User: The target is the Mut7-C RNAse domain-containing protein from a Marinimicrobia bacterium.

Target sequence: MKFIADNMLGKLAKYLRALGYNCIYPPPENIDKIIEYIKKEDRIFITRSKKYTGQIEKSNIVILYSDKIDKQILELREKVKISYDPEKLFSRCLICNIEIFPVEKLDEKKNIPRRVFEYFKEFYKCPQCNRIYWMGGHTKRMTEKIEKIFKTLK

Starting minibinder: GIEAVEHFDPRNVRIIFPGVSVAVNIRGSSAELRRALRPLNAVQKVEAFLLIRFLRHRLDKRERQ

Folding the sequences together gives this model.
């Protein structure tokens, strides 16, 4: 299941990528390009705008009513049944939307802050932007928020 | 966080957290891994899966050499 998120949904796109979903953001400006992504890449377009009514098939678009991330994720779970899978969390670059890969910390020593290098052992790298990822405090807090949102749906 | 990883062989490890540990086959199916990781809390499960992905990568490299 793949997505494309409309303007002003950057936080949602980041959360979908954290969950392991491929989500294009920002969208192309031209609706014809959006439709091309839907058809050629089997994507669901996510928006808060009703201006696309009649231009995109209902099965290929989700219109969100809330501007709050927690409620937006709940709407997506109900409408398109996105899921929480701890095995897939943090498998994608939050910025570049591509898979990140394990790297040895000795190979990346100059790209890792010294305190992080000394404390953490497992690191992952985006091959596009070269951002280094590890399971730090920020990612732990994001994990806890995601799990809480998905437990609320039950 | 993970305090230690103890290897029994190239595929079987014990992952040690404060107050809990689990034994896993890093080549196990998702179902096998979910069962082995059941005692872990939400954050610990994510940390364990990330470690397993890291260890699989390392094992794949050794098997190619």
């Amino acid at each position: 299941m793949k997505f494309i998120a409309d303007n002003m949904l950057g936080k949602l796109a980041k959360y979908l990528r954290a969950l392991g979903y491929n989500c294009i953001y920002p969208p192309p400006e031209n609706i014809d390009k959006i439709i091309e992504y839907i058809k050629k890449e089997d994507r669901i377009f996510i928006t808060r705008s009703k201006k696309y009514t009649g231009q995109i098939e209902k099965s290929n678009i989700v219109i969100l009513y809330s501007d709050k991330i927690d409620k937006q994720i709940l709407e997506l779970r109900e409408k398109v049944k996105i899921s929480y899978d701890p095995e897939k969390l943090f498998s994608r670059c939050l910025i570049c939307n591509i898979e990140i890969f394990p790297v040895e910390k000795l190979d990346e020593k100059k790209n890792i802050p010294r305190r992080v290098f000394e404390y953490f052992k497992e690191f992952y790298k985006c091959p596009q932007c070269n951002r280094i990822y590890w399971m730090g405090g920020h990612t732990k807090r994001m994990t806890e928020k995601i799990e809480k949102i998905f437990k609320t749906l039950k | 966080g993970i305090e230690a990883v103890e290897h029994f062989d190239p595929r079987n490890v014990r992952i040690i957290f404060p107050g809990v540990s689990v034994a896993v086959n890093i080549r196990g199916s998702s179902a096998e891994l979910r069962r082995a990781l059941r005692p872990l809390n939400a954050v610990q499960k994510v940390e364990a899966f990330l470690l397993i992905r890291f260890l699989r990568h390392r094992l794949d490299k050794r098997e190619r050499q």

All structures and binding outcomes here are computed, not measured.

The first variant is L33H+F49I. Binder L33, in helix 1, grazes target E87, while F49, in helix 2, rests against target P86 and E87. Does the pair improve binding?

Model: No, it is predicted to bind worse, so the starting design remains the incumbent. H33 and I49 keep the same partners, but binder S30 loses its hydrogen bond to target E87, and binder V43 and V46 lose some packing. The helices may sit less snugly, through either replacement.

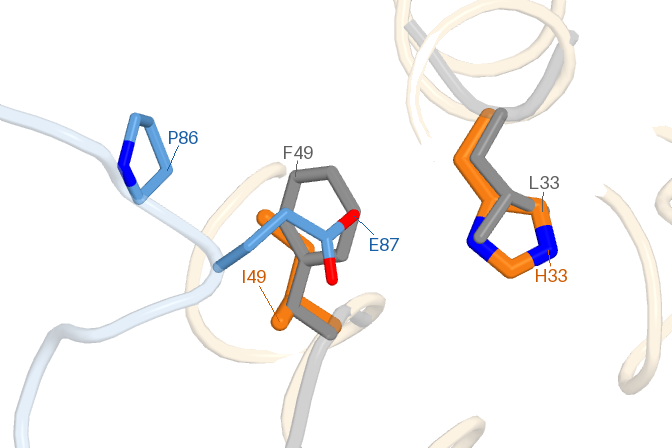
L33H+F49I beside target P86 and E87, with old side chains gray, new ones orange and target residues blue. Only one of the repeated predictions is pictured each time, with dashes for its possible hydrogen bonds; the description keeps to bonds found in a majority of the models.

User: In helix 2, L51 touches target E122, while R53 touches target S91 and hydrogen-bonds to the I100 backbone. How does L51H+R53T stack up against the incumbent?

Model: Far behind in the predictions, with no reliable bound structure. Threonine probably cannot reach the backbone that arginine does, though L51H may contribute.

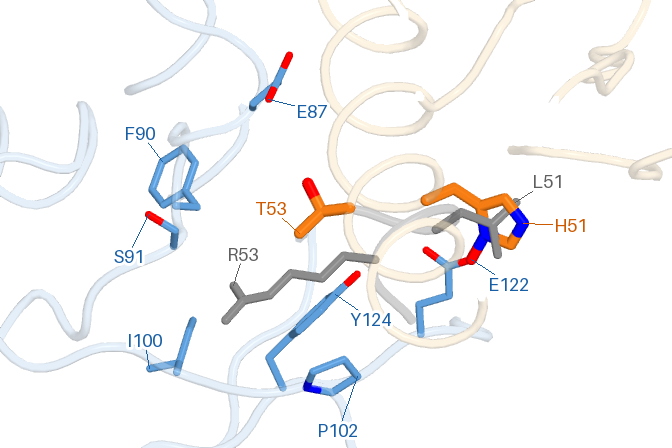
L51H+R53T with target S91, I100 and E122.

User: F54, in helix 2, lies against target P102, E122 and Y124. What happens with F54Y?

Model: Predicted binding gets much weaker, and the binder's placement becomes uncertain. The added hydroxyl may be hard to accommodate, but there are no dependable contacts to confirm that.

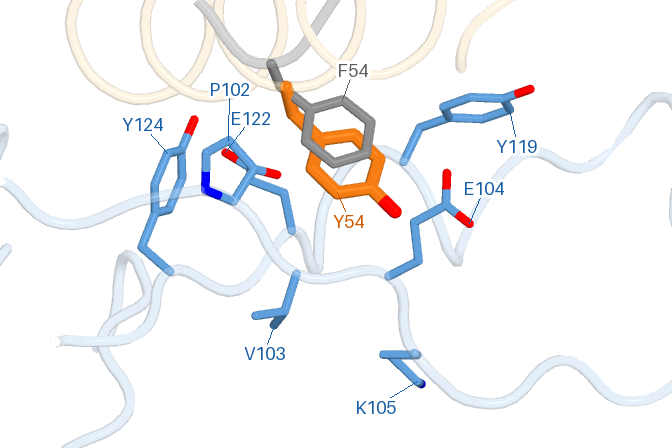
F54Y among target P102, E122 and Y124.

User: F54N+R58S replaces the same ring along with helix 2's R58, which forms a salt bridge with target E104. The predicted consequence?

Model: Decline. N54 touches target P102 and hydrogen-bonds to E122 but leaves Y124. S58 finds no lasting partner, and binder V46 loses target P86 and T143. The new hydrogen bond apparently cannot repay the lost packing and salt bridge.

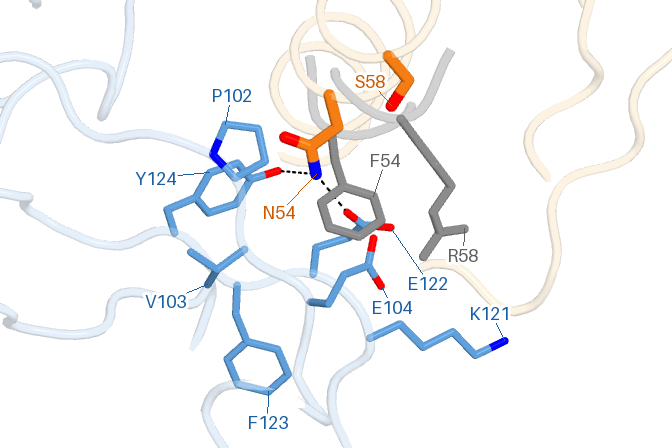
F54N+R58S near target P102, E104, E122 and Y124.

User: Is the binder improved by F49W+R58Y, changing the ring on target P86 and E87 and the arginine paired with target E104?

Model: It appears not; predicted binding worsens sharply, without a trustworthy docking. Tryptophan may be too bulky, and tyrosine lacks arginine's charge, but their effects cannot be separated.

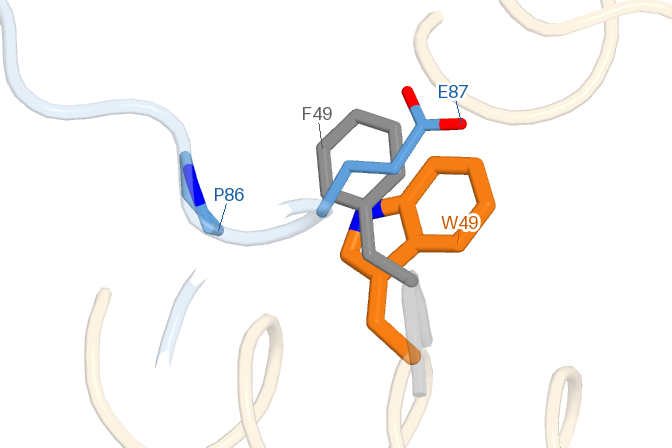
F49W beside target P86 and E87.

User: F54M puts a flexible chain where the ring meets target P102, E122 and Y124. Is it predicted to strengthen or weaken binding?

Model: To weaken it. M54 still touches P102 and E122, with a backbone hydrogen bond to Y124, and binder H57 and K61 gain polar contacts with target E104. However, binder V43 and V46 lose target T143 and F90, respectively, and binder E47 loses its salt bridge to target K140. Gains at one end of the helix seem to cost more at the other.

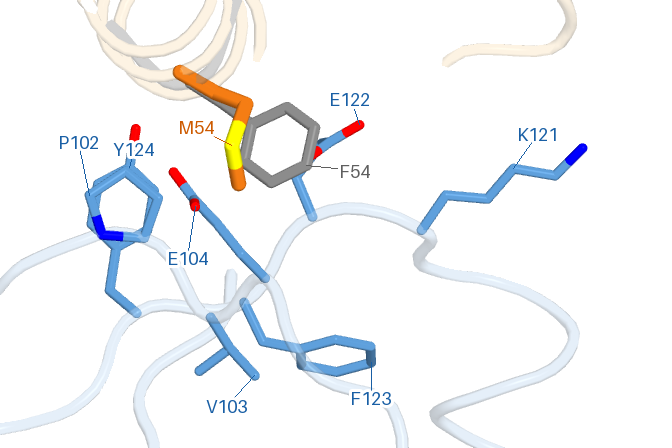
F54M with target P102, E104, E122 and Y124.

User: A42, early in helix 2, touches target E147, and R53 reaches target S91 and I100. Does A42H+R53S bind better?

Model: No, it is predicted to bind far worse, and no convincing complex emerges. Shortening R53 again is a plausible cause, although histidine's part is unknown.

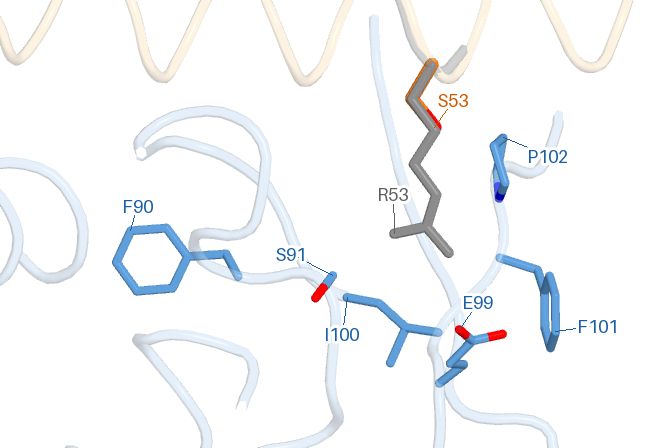
R53S, overlaid on the earlier design's pose, near target S91, E99 and I100.

User: How does A42F alone, replacing the alanine against target E147, compare with the incumbent?

Model: Ahead on predicted binding, so it becomes the incumbent. F42 keeps target E147 and adds Y84, P86, L89, T143 and I146. Binder K45 also gains target P86, while binder V43 and V46 give up some contacts. The ring likely fills a largely hydrophobic hollow that alanine leaves empty.

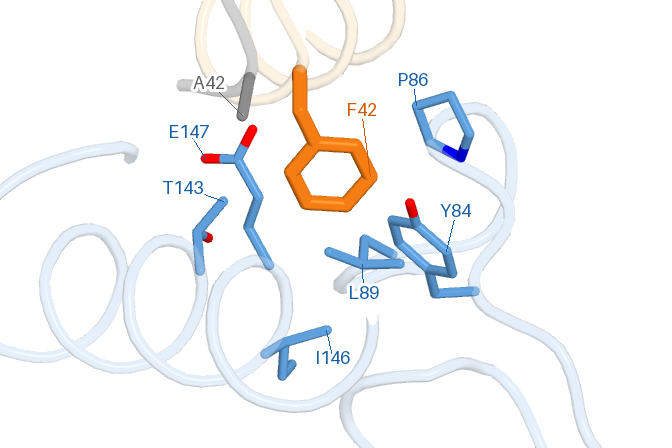
A42F among target Y84, P86, L89, T143, I146 and E147.

User: With F42 carried forward, what happens with H57D? The histidine, late in helix 2, leans on target P102.

Model: Predicted binding gets much weaker, with no clear bound arrangement. Aspartate offers proline no ring to rest against, and may be repelled by nearby target E104.

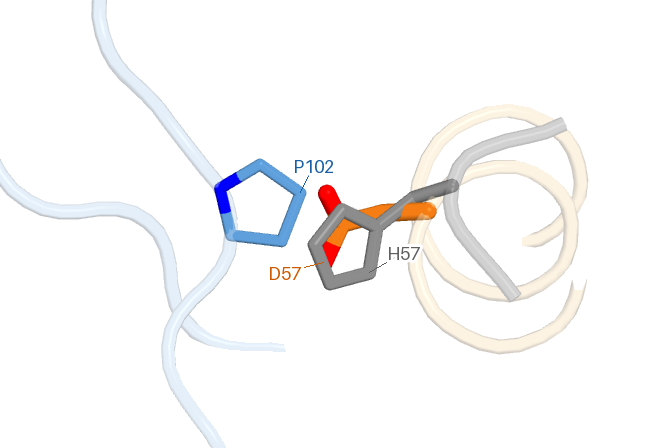
H57D beside target P102.

User: In the incumbent's helix 2, E47 touches target M135, and R53 now lies against target S91 and Y124. A verdict on the prediction on E47V+R53W?

Model: Decline. It is a steep one, and the binder cannot be placed reliably. Rigid tryptophan may be a poor substitute for flexible, charged arginine, though E47V could also matter.

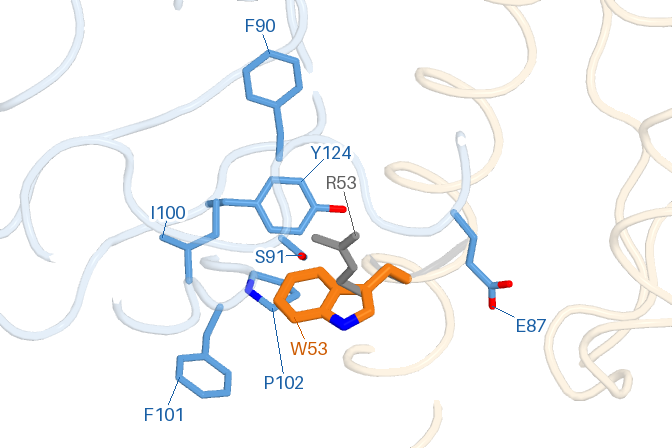
R53W, overlaid on the earlier design's pose, near target S91, I100 and Y124.

User: Is the binder improved by R53F alone, at that same contact with target S91 and Y124?

Model: It appears not; computed binding worsens greatly, leaving no credible complex. This isolates position 53, and suggests that hydrophobic bulk cannot stand in for arginine's reach, charge and hydrogen bonding.

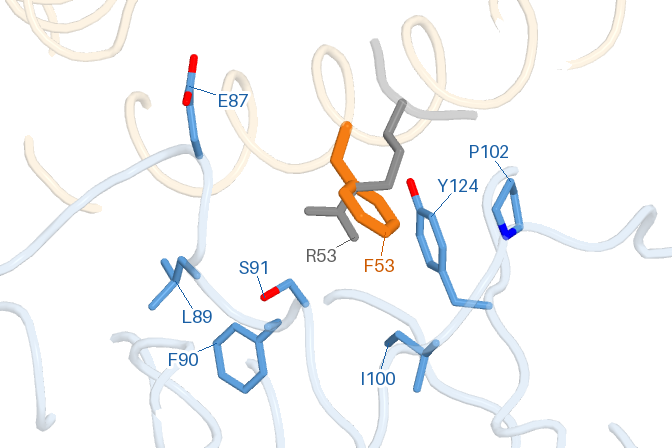
R53F with target S91, I100 and Y124.

User: S30, in helix 1, hydrogen-bonds to target E87, and R53 still meets target S91 and Y124. Is S30K+R53L predicted to strengthen or weaken binding?

Model: To weaken it greatly, with the bound geometry unresolved. Losing arginine is probably explanation enough, so this says little about K30.

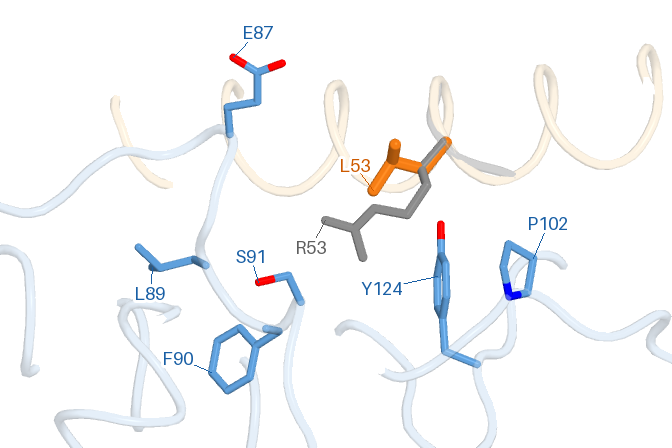
R53L, overlaid on the earlier design's pose, near target S91 and Y124.

User: S30A+R58E changes the serine bonded to target E87 and an arginine that now only brushes target E104. Does it bind better?

Model: No, it is predicted to bind far worse. A30 hardly reaches E87, and E58 has no stable target contact. The missing hydrogen bond, a negative charge near target E104 and E122, or both could be responsible.

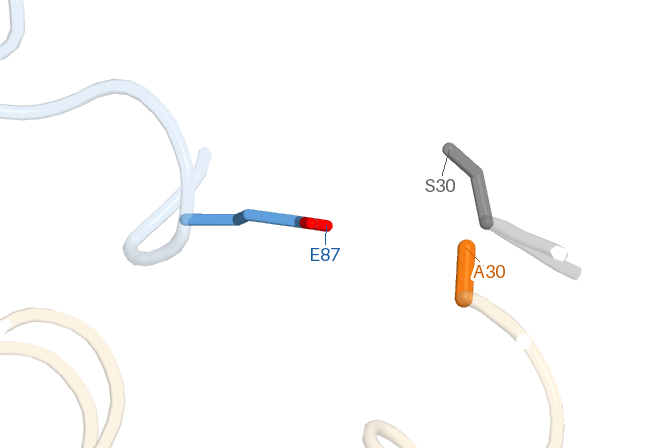
S30A beside target E87.

User: Binder F49 rests on target P86 and E87, and binder L51 on target E122. How does F49Y+L51Q stack up?

Model: Ahead in the predictions, making it the new incumbent. Y49 keeps the ring's partners, while Q51 stays against E122 and adds a hydrogen bond to it. Binder V46 regains target F90, although binder R34 loses salt bridges to target D85 and E87, and binder F42 loses target I146. An amide plausibly suits glutamate better than leucine does, but neither replacement is tested alone.

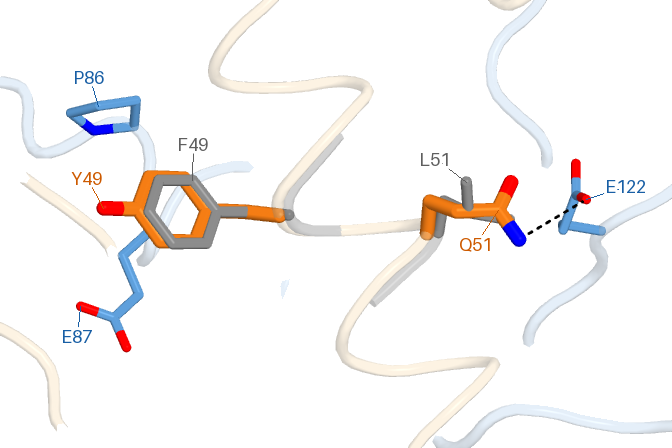
F49Y+L51Q with target P86, E87 and E122.

User: Building on that, what happens with F42A+L50F? F42 contacts target Y84, P86, L89, T143 and E147. L50, midway along helix 2, touches target Y124 and M135, with a backbone hydrogen bond to Y124.

Model: Modelled binding gets much weaker. F50 keeps leucine's contacts and adds target F90 and W134, but A42 retains only E147. Emptying the hollow likely outweighs any gain, though F50's own effect is unknown.

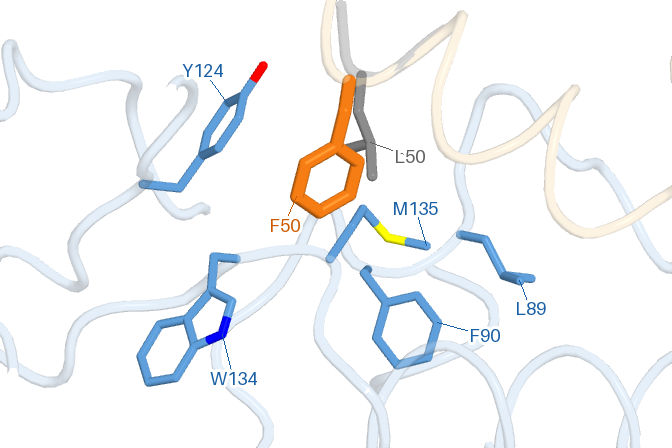
L50F among target F90, Y124, W134 and M135.

User: Binder N41, in a loop, has no persistent target contact, and F54 now touches only target E122. A verdict on the prediction on N41D+F54A?

Model: Improvement. This variant becomes the incumbent. D41 likewise has no regular partner, A54 still touches E122, and binder R58 gains a salt bridge to E122. Alanine may make room for that pairing, unlike the larger replacements tried earlier, when the ring also had more partners to lose. D41 could contribute in ways the contacts do not show.

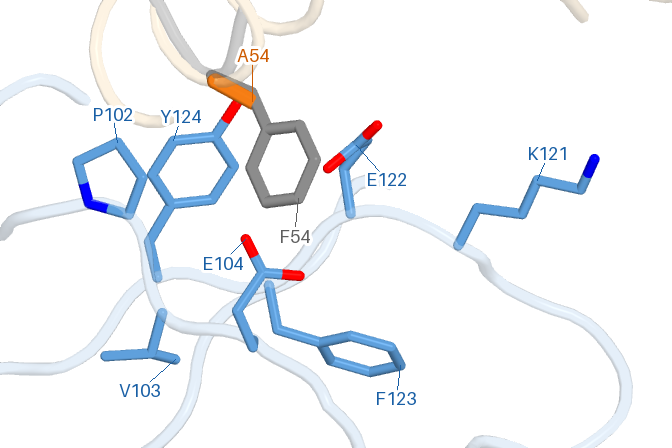
F54A near target P102, E104, E122 and Y124.

User: Binder E47 lies against target M135. Is the incumbent improved by E47D?

Model: It appears not; predicted binding is about the same, so E47 stays. D47 also touches M135, suggesting that the shorter acid is enough for this contact.

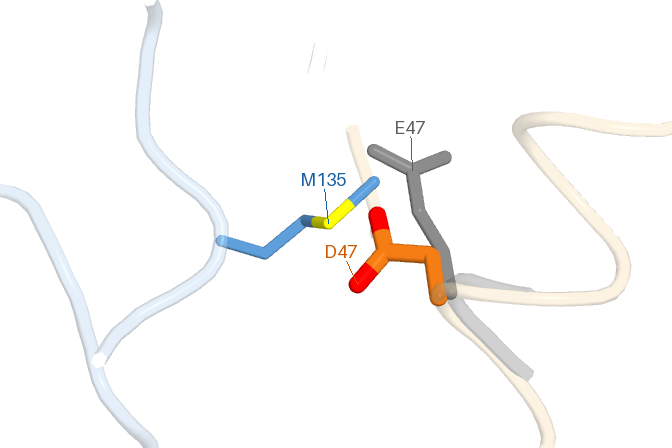
E47D beside target M135.

User: Which design is best overall, and what does this target want from a binder?

Model: The best carries N41D+A42F+F49Y+L51Q+F54A. It is predicted to bind far better than the start, with a confidently modelled interface.

Final sequence: GIEAVEHFDPRNVRIIFPGVSVAVNIRGSSAELRRALRPLDFVQKVEAYLQIRALRHRLDKRERQ

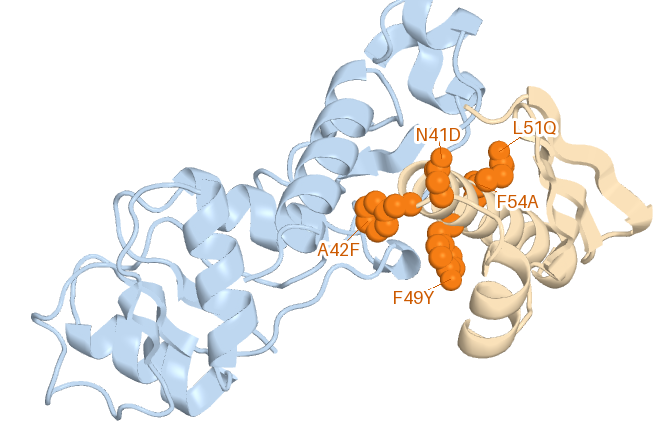
The final complex, with the target pale blue, the binder pale orange and side chains that differ from the start as orange spheres.

The predictions favor an interface carried by helix 2, anchored at one end by hydrophobic side chains. Binder F42, the only gain traced to a single replacement, sits among target Y84, P86, L89 and T143. Binder V46 and L50 extend that patch across target F90, M135 and Y124, while phenylalanine or tyrosine at 49 covers target P86 and E87.

Around the target's glutamates, they favor hydrogen-bond donors and positive charge. Binder R53 ends up pairing with target E99 and bonding to the I100 backbone, and binder R58 pairs with target E104 and E122. Binder S30 and Q51 hydrogen-bond to target E87 and E122, respectively. Binder H57 is best kept against target P102, and alanine suits position 54, at least alongside D41 in the final design.

The predictions disfavor replacing R53, putting aspartate at 57, or using tyrosine or methionine at 54. On evidence from paired replacements only, they also discourage giving up S30 or R58, isoleucine or tryptophan at 49, and asparagine at 54.